Client: The target is a DUF1573 domain-containing protein from Flavobacteriia, with this sequence: MKNVLFVFLSILFFSCSEDKNVEIGQKTSIQINPIFDGGKVLLGEEIHATFKVKNDGKYPLIISEVKGSCSCTIADYPDEPISPGKTETIYATVKTENASVGMLSKEVRVVANTDPSITVLKINAEVIRK

The starting design is a 75-residue minibinder: QSYYREMRKLMKEGAKEGDVERYLKKMERYRERLGRKFLSFLTLFLTDAEENGLSEEKIEEIERYIREVAAELAA

Predicted starting complex, target first:
């Protein structure tokens, strides 16, 4: 009777190799400094922000969308896929003519074939008067 | 080229309208031109479809297509 128990004990080995969510598709990795420091800016002047976007993964990096918050206009971002190891630049402009004096922070959202798919960037500045 | 911009347009429209079969058929035209990059674009389409809340059935359709494309590129 003890030998039957050993047979049942060997059945307890887990078949846990199934249904692990295998990554579907080709996701790569963004390397980016997410903060642009605009420093002190006179009220009414523009902030010209740049973000260096490096593909530090193994698949082509495709930027689907780049969107700024209010008064932040995306001036340019890469249209072509970014090859592994390559760096490209996102350009954004913040208008301060309607800003309050003091600290300003604007968001830029980047959607790409990465995990997570949304990367949040910030443009910070201190708006001052003359 | 303009076909990168067109692929992004198709991905976003397909994920928003939810007619996955129709939009995958439109994207197929760019498969040979894009080569390996085509899988990266399809990955974005899957991401957009998930974010737009497409049904599990439609998500599985995109995933199945991605697997088929990946298998063919590996051959």
């Amino acid at each position: 009777m003890k030998n039957v128990l050993f047979v049942f004990l060997s059945i307890l080995f887990f078949s846990c190799s199934e249904d692990k969510n295998v990554e579907i598709g080709q996701k790569t990795s963004i390397q980016i400094n997410p903060i642009f420091d605009g420093g002190k800016v006179l009220l009414g002047e523009e902030i010209h922000a740049t973000f260096k976007v490096k593909n530090d993964g193994k698949y082509p990096l495709i930027i689907s969308e780049v969107k700024g918050s209010c008064s932040c206009t995306i001036a340019d971002y890469p249209d072509e896929p970014i090859s592994p190891g390559k760096t490209e630049t996102i350009y954004a402009t913040v208008k301060t003519e309607n800003a309050s004096v003091g600290m300003l922070s604007k968001e830029v959202r980047v959607v790409a074939n990465t995990d997570p798919s949304i990367t949040v960037l910030k443009i910070n500045a201190e708006v001052i008067r003359k | 080229q303009s076909y990168y911009r067109e692929m992004r347009k198709l991905m976003k429209e397909g994920a928003k309208e939810g007619d996955v079969e129709r939009y995958l058929k439109k994207m197929e035209r760019y498969r040979e031109r894009l080569g390996r990059k085509f899988l990266s674009f399809l990955t974005l389409f899957l991401t957009d479809a998930e974010e737009n809340g497409l049904s599990e059935e439609k998500i599985e359709e995109i995933e199945r297509y991605i697997r088929e494309v990946a298998a063919e590129l590996a051959a």

Where does it sit?

Consultant: Its helices cover target loops around I24 to K27, P60 to I63, D79 to P81 and N113, plus neighboring strand residues such as S64 and E65. Every structure and binding effect here is computed, not measured. Each variant is compared with the reference, the best design so far.

Client: Binder R5, in helix 1, forms a salt bridge with target D79. True or false: R5->A weakens predicted binding.

Consultant: True, it weakens. The variant has no reliable modelled placement, but alanine cannot pair with a carboxylate, so losing the bridge is a likely cause.

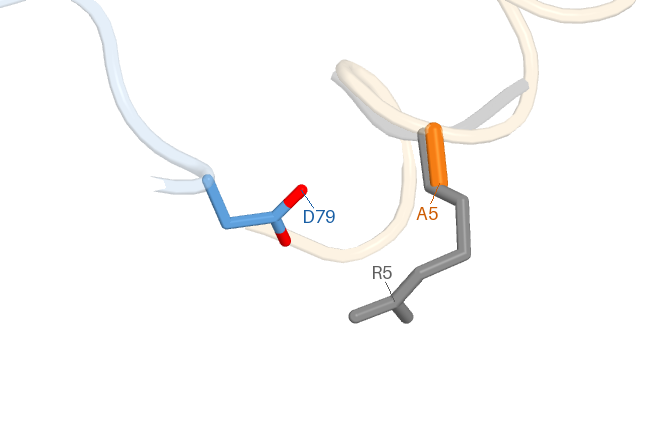
R5->A overlaid on the earlier pose beside target D79, with the old side chain gray, the new one orange and target residues blue. Only one of the repeated predictions is pictured each time, with dashes for its possible hydrogen bonds; a bond that most other predictions lack is treated as absent in the text.

Client: Binder S40, in helix 3, hydrogen-bonds to target Q26 and the P60 backbone, and rests against I62. Is predicted binding worse or better with S40->R?

Consultant: Worse, and the binding geometry is uncertain. Arginine is probably too long for the space serine occupies.

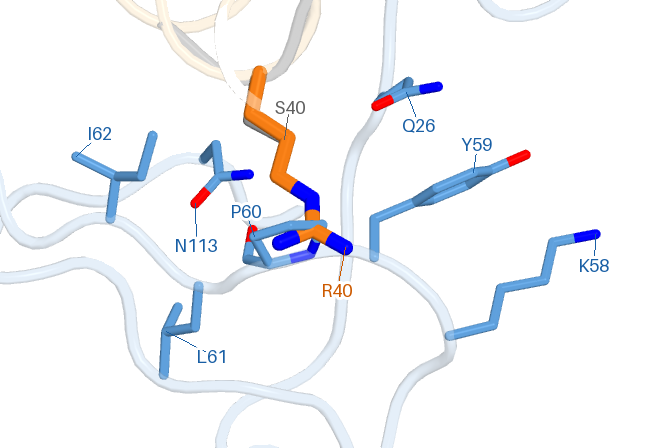
S40->R overlaid on the earlier pose, among target Q26, P60 and I62.

Client: Binder T47, in helix 3, grazes target K27 and S117. Is the T47->Y variant predicted to bind more tightly than the reference?

Consultant: No, more weakly. No dependable arrangement emerges, so crowding by the large ring is only a guess.

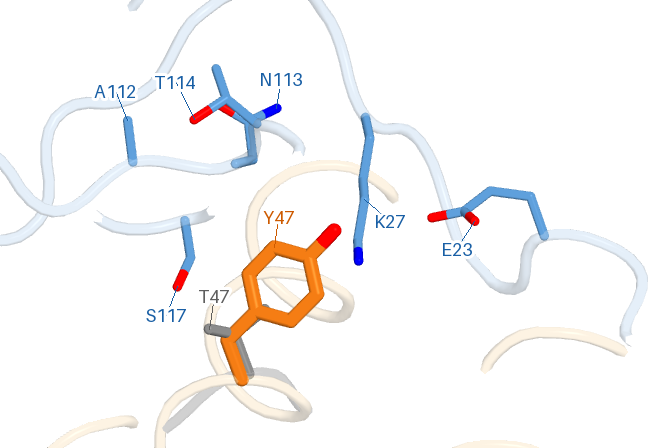
T47->Y overlaid on the earlier pose, near target K27, N113 and S117.

Client: Binder R8, in helix 1, lies against target D79 and hydrogen-bonds to its backbone, while binder loop residue R36 skims target Q26. Do R8->K and R36->E make the binder stickier?

Consultant: Yes, far stickier by prediction, and this becomes the reference. K8 bonds to the backbones of target I63 and D79 and touches S64, while E36 remains peripheral. Lysine's compact charged tip may fit well between backbone carbonyls, though neither substitution is tested alone.

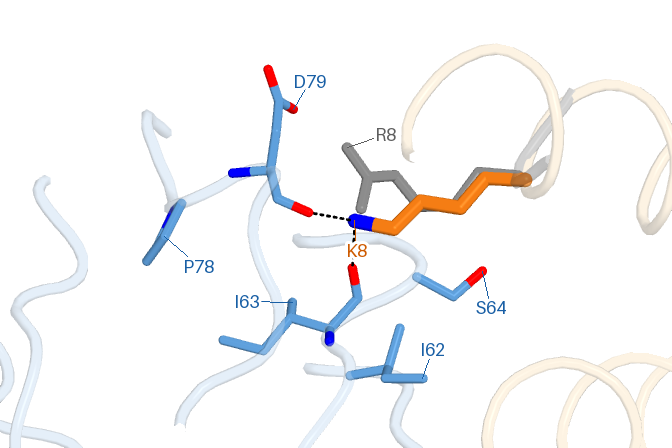
R8->K with target I63, S64 and D79.

Client: Binder Y4, in helix 1, leans on target E80 and P81. True or false: Y4->F makes a weaker binder.

Consultant: False; predicted binding barely shifts, and the reference keeps Y4. Phenylalanine holds the same contacts, and binder K12 gains one with target S64. The ring seems to matter more than the hydroxyl.

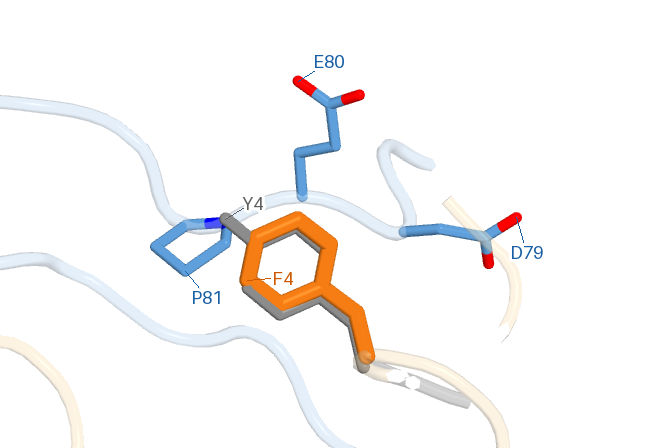
Y4->F with target D79, E80 and P81.

Client: Binder R5 pairs with target D79, K8 bonds to the target's I63 and D79 backbones, and S40 bonds to target Q26. Is binding worse or better with R5->K, K8->R and S40->N together?

Consultant: Far worse, as computed, with no trustworthy placement. Each substitution keeps a polar group but changes its reach, which may disrupt closely fitted bonds. Their effects cannot be separated.

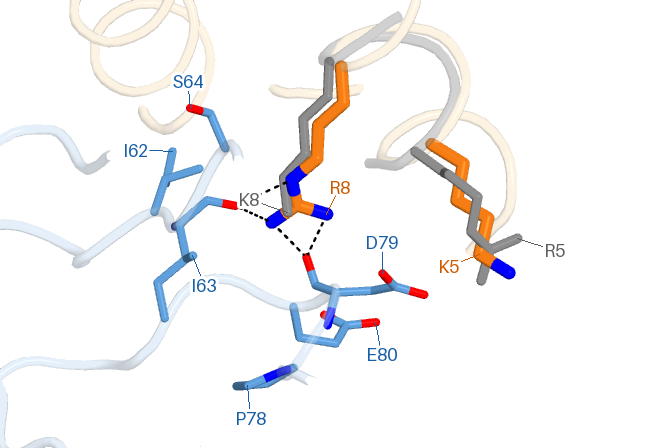
K8->R and R5->K with target I63, S64 and D79.

Client: Binder L44, in helix 3, nestles among target I62, S64, A112 and N113. Does the L44->F variant bind more tightly than the reference?

Consultant: No, predicted binding is weaker. The ring keeps those neighbors and adds target V111, while binder Y4 reaches target D79 and binder K37 pairs with target E80. These gains don't explain the loss; perhaps the rigid ring fits less comfortably.

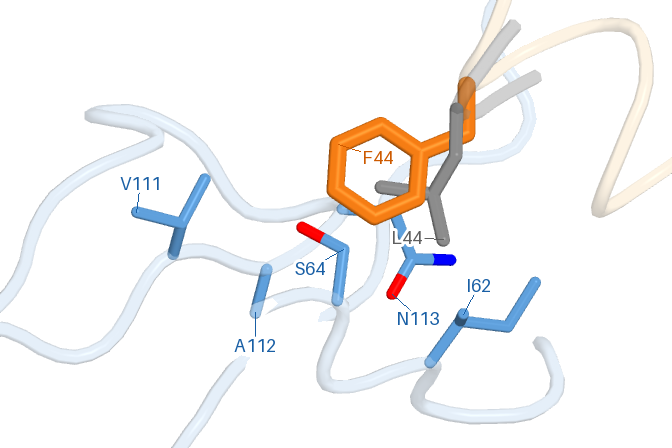
L44->F with target I62, S64, V111, A112 and N113.

Client: Binder L39, in helix 3, rests on target Q26. Does L39->Y make the binder stickier?

Consultant: No, it is predicted to be less sticky. Tyrosine touches target G25 and Q26 and hydrogen-bonds to the G25 backbone, so the contacts offer no clear cause.

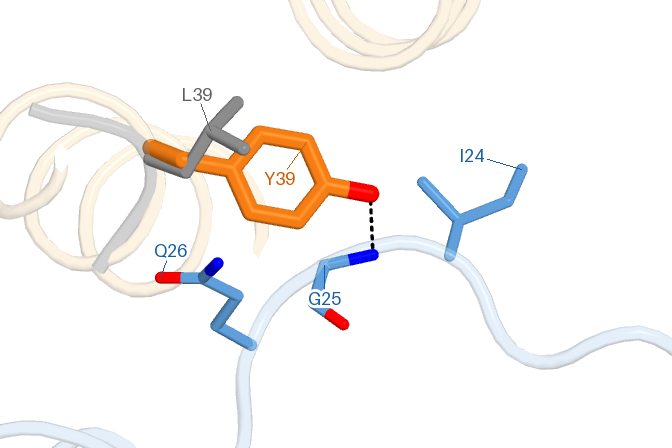
L39->Y with target I24, G25 and Q26.

Client: Binder K37, in helix 3, lies against target P60 and P81. True or false: K37->F weakens binding.

Consultant: False, predicted binding strengthens, and F37 joins the reference. It meets the same prolines, whose nonpolar rings probably suit an aromatic face better than a charged side chain.

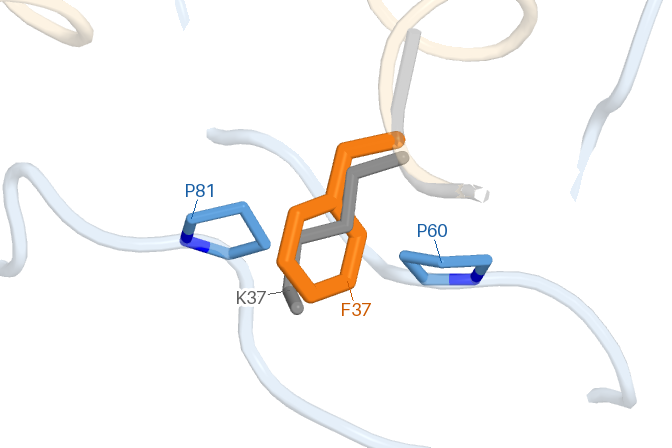
K37->F with target P60 and P81.

Client: Binder K8 bonds to the target backbone at I63 and D79, and binder R67, in helix 4, touches target I24. Is binding worse or better with K8->M and R67->W?

Consultant: Far worse, by prediction. M8 still touches target S64 but loses the hydrogen bonds. W67 contacts target V22 and I24, and binder T43 gains target N113. Losing lysine's amine plausibly outweighs the added packing, although tryptophan may share the blame.

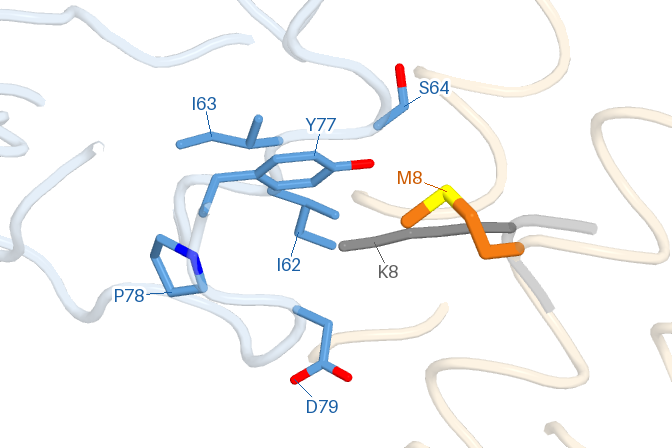
K8->M with target I63, S64 and D79.

Client: Binder K12, in helix 1, bonds to the target's S64 backbone and touches E65. Binder D48, in helix 3, grazes target S64 and V111, and binder E63, in helix 4, grazes target I24. Does the variant with K12->I, D48->M and E63->K bind more tightly?

Consultant: Yes, it is predicted to, and all three carry forward. I12 and M48 only brush target S64, while K63 settles against target I24. That packing, or the removal of acidic groups near the interface, may help, but no single substitution can take the credit.

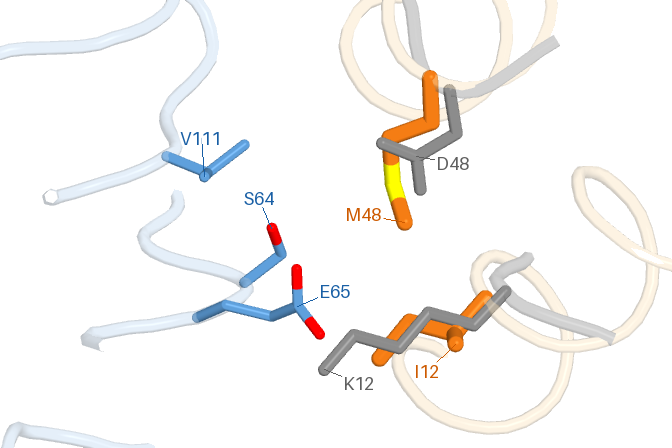
K12->I and D48->M with target S64, E65 and V111.

Client: Binder T47 still makes only glancing contact with target K27 and S117. Does T47->I make the binder stickier?

Consultant: Yes, stickier as modelled, and I47 enters the reference. It presses against target K27 and N113. Binder K8 also gains packing with target D79, while binder T43 loses target K27. Isoleucine is branched like threonine but greasier, and probably fills the gap without tyrosine's bulk.

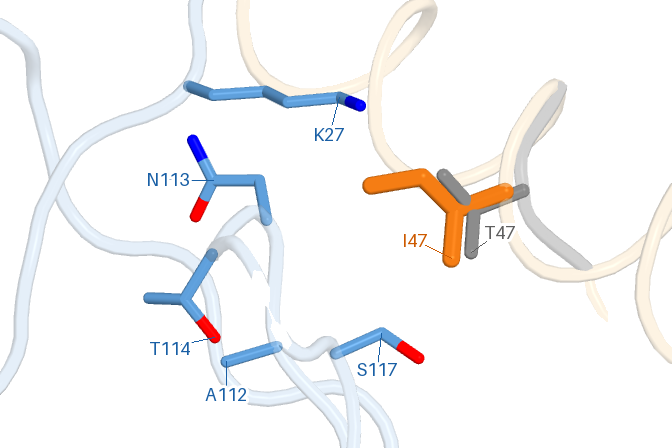
T47->I with target K27, N113 and S117.

Client: Binder L39 still sits against target Q26. True or false: L39->F makes a weaker binder.

Consultant: True, predicted binding weakens. The ring adds target G25, but binder S40 loses a backbone hydrogen bond with target Q26, and binder K8 loses its packing against target D79. Since tyrosine also does worse, a ring here may disturb how the binder sits.

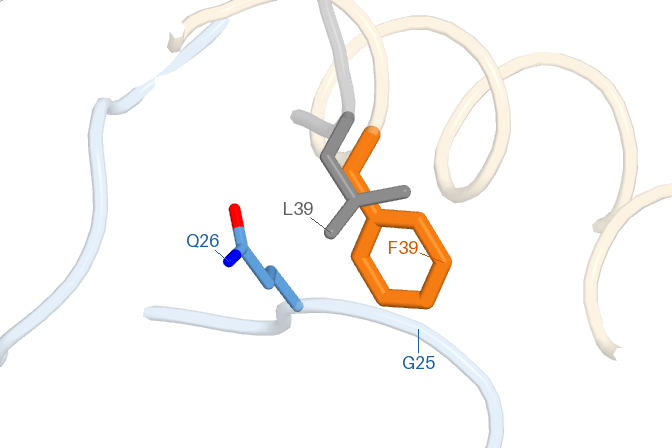
L39->F with target G25 and Q26.

Client: Binder K8 now bonds to the target's I63, P78 and D79 backbones. In helix 3, L39 touches target Q26 and E51 hydrogen-bonds to target S117. Is binding worse or better with K8->N, L39->F and E51->R?

Consultant: The prediction is far worse. N8 bonds to the target's S64 backbone instead, F39 adds target G25, R51 trades its bond for contact with target I118, and binder I12 loses contact with target E65. L39->F alone costs less, so the others probably contribute, perhaps because asparagine lacks lysine's reach and charge.

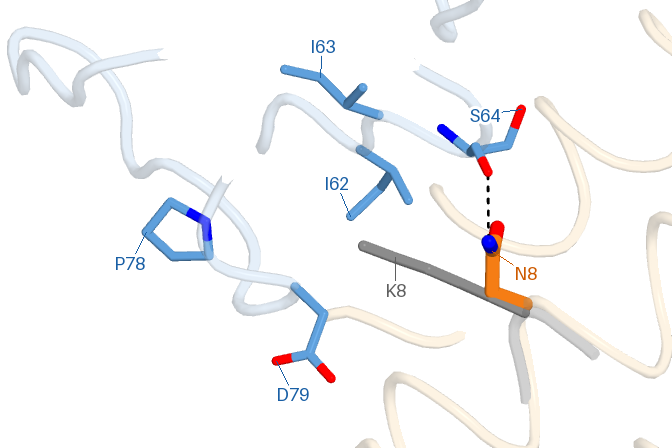
K8->N with target I63, S64, P78 and D79.

Client: Binder R5 pairs with target D79, S40 bonds to target Q26, and F41, in helix 3, covers target I62 and P81. Does the variant with R5->N, S40->L and F41->N bind more tightly than the reference?

Consultant: No, predicted binding is far weaker, and its placement is unresolved. Giving up a charge, a hydroxyl and a nonpolar ring together probably undermines the center of the interface, though each one's share is unknown.

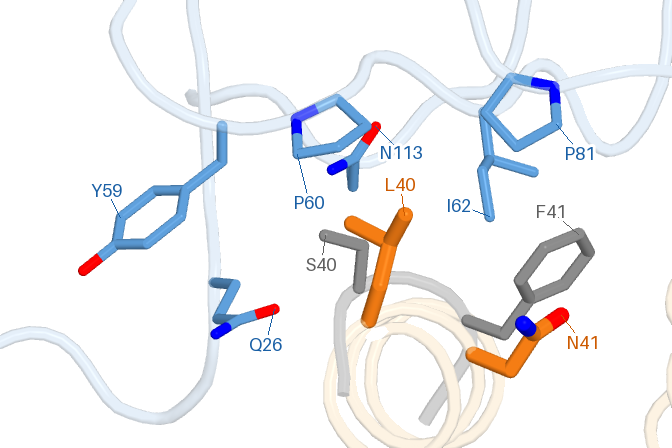
S40->L and F41->N with target Q26, P60, I62 and P81.

Client: Binder I12 lies against target E65 in the reference. Does I12->H make the binder stickier?

Consultant: No, about equally sticky by prediction, so I12 stays. Histidine keeps target E65 and bonds to the S64 backbone, while binder R5 loses some packing with target D79. These changes may offset each other.

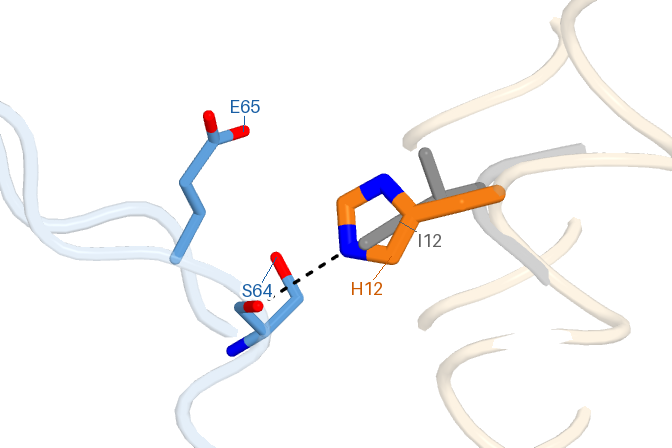
I12->H with target S64 and E65.

Client: Which design is best overall?

Consultant: The one carrying R8->K, K12->I, R36->E, K37->F, T47->I, D48->M and E63->K. It has a confidently modelled interface and is predicted to bind far better than the start: QSYYREMKKLMIEGAKEGDVERYLKKMERYRERLGEFFLSFLTLFLIMAEENGLSEEKIEEIKRYIREVAAELAA

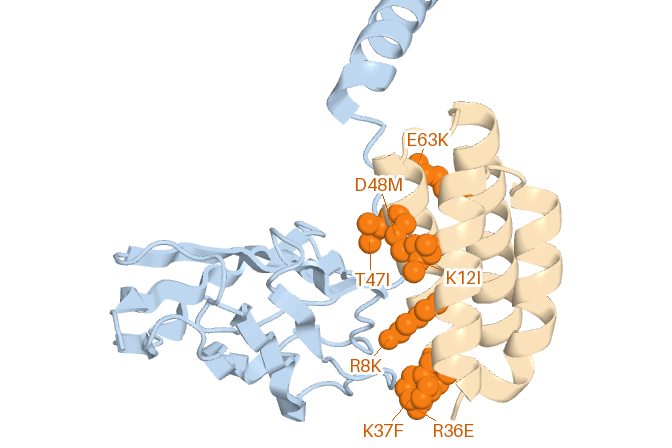
The whole final complex, with the target pale blue, the binder pale orange and side chains that differ from the start as orange spheres.

Client: What does this target want from a binder?

Consultant: In helix 1, the predictions favor arginine at 5 for target D79 and lysine at 8 for the target backbone at I63, P78 and D79, although position 8 only ever changes alongside others. Tyrosine or phenylalanine serves at 4, and isoleucine or histidine at 12.

In helix 3, they favor nonpolar side chains of fitting size: phenylalanine at 37 against target P60 and P81, leucine at 39 and 44, and isoleucine at 47 against target K27 and N113. Small, polar S40 suits target Q26. The best design also keeps F41 over target I62 and P81, T43 and E51 as hydrogen-bonding partners, and helix 4 against target I24, though their separate contributions are untested.

The predictions disfavor aromatic rings at 39, 44 and 47, arginine at 40, alanine at 5, and the combinations that replace K8. Extra contacts alone do not ensure better predicted binding.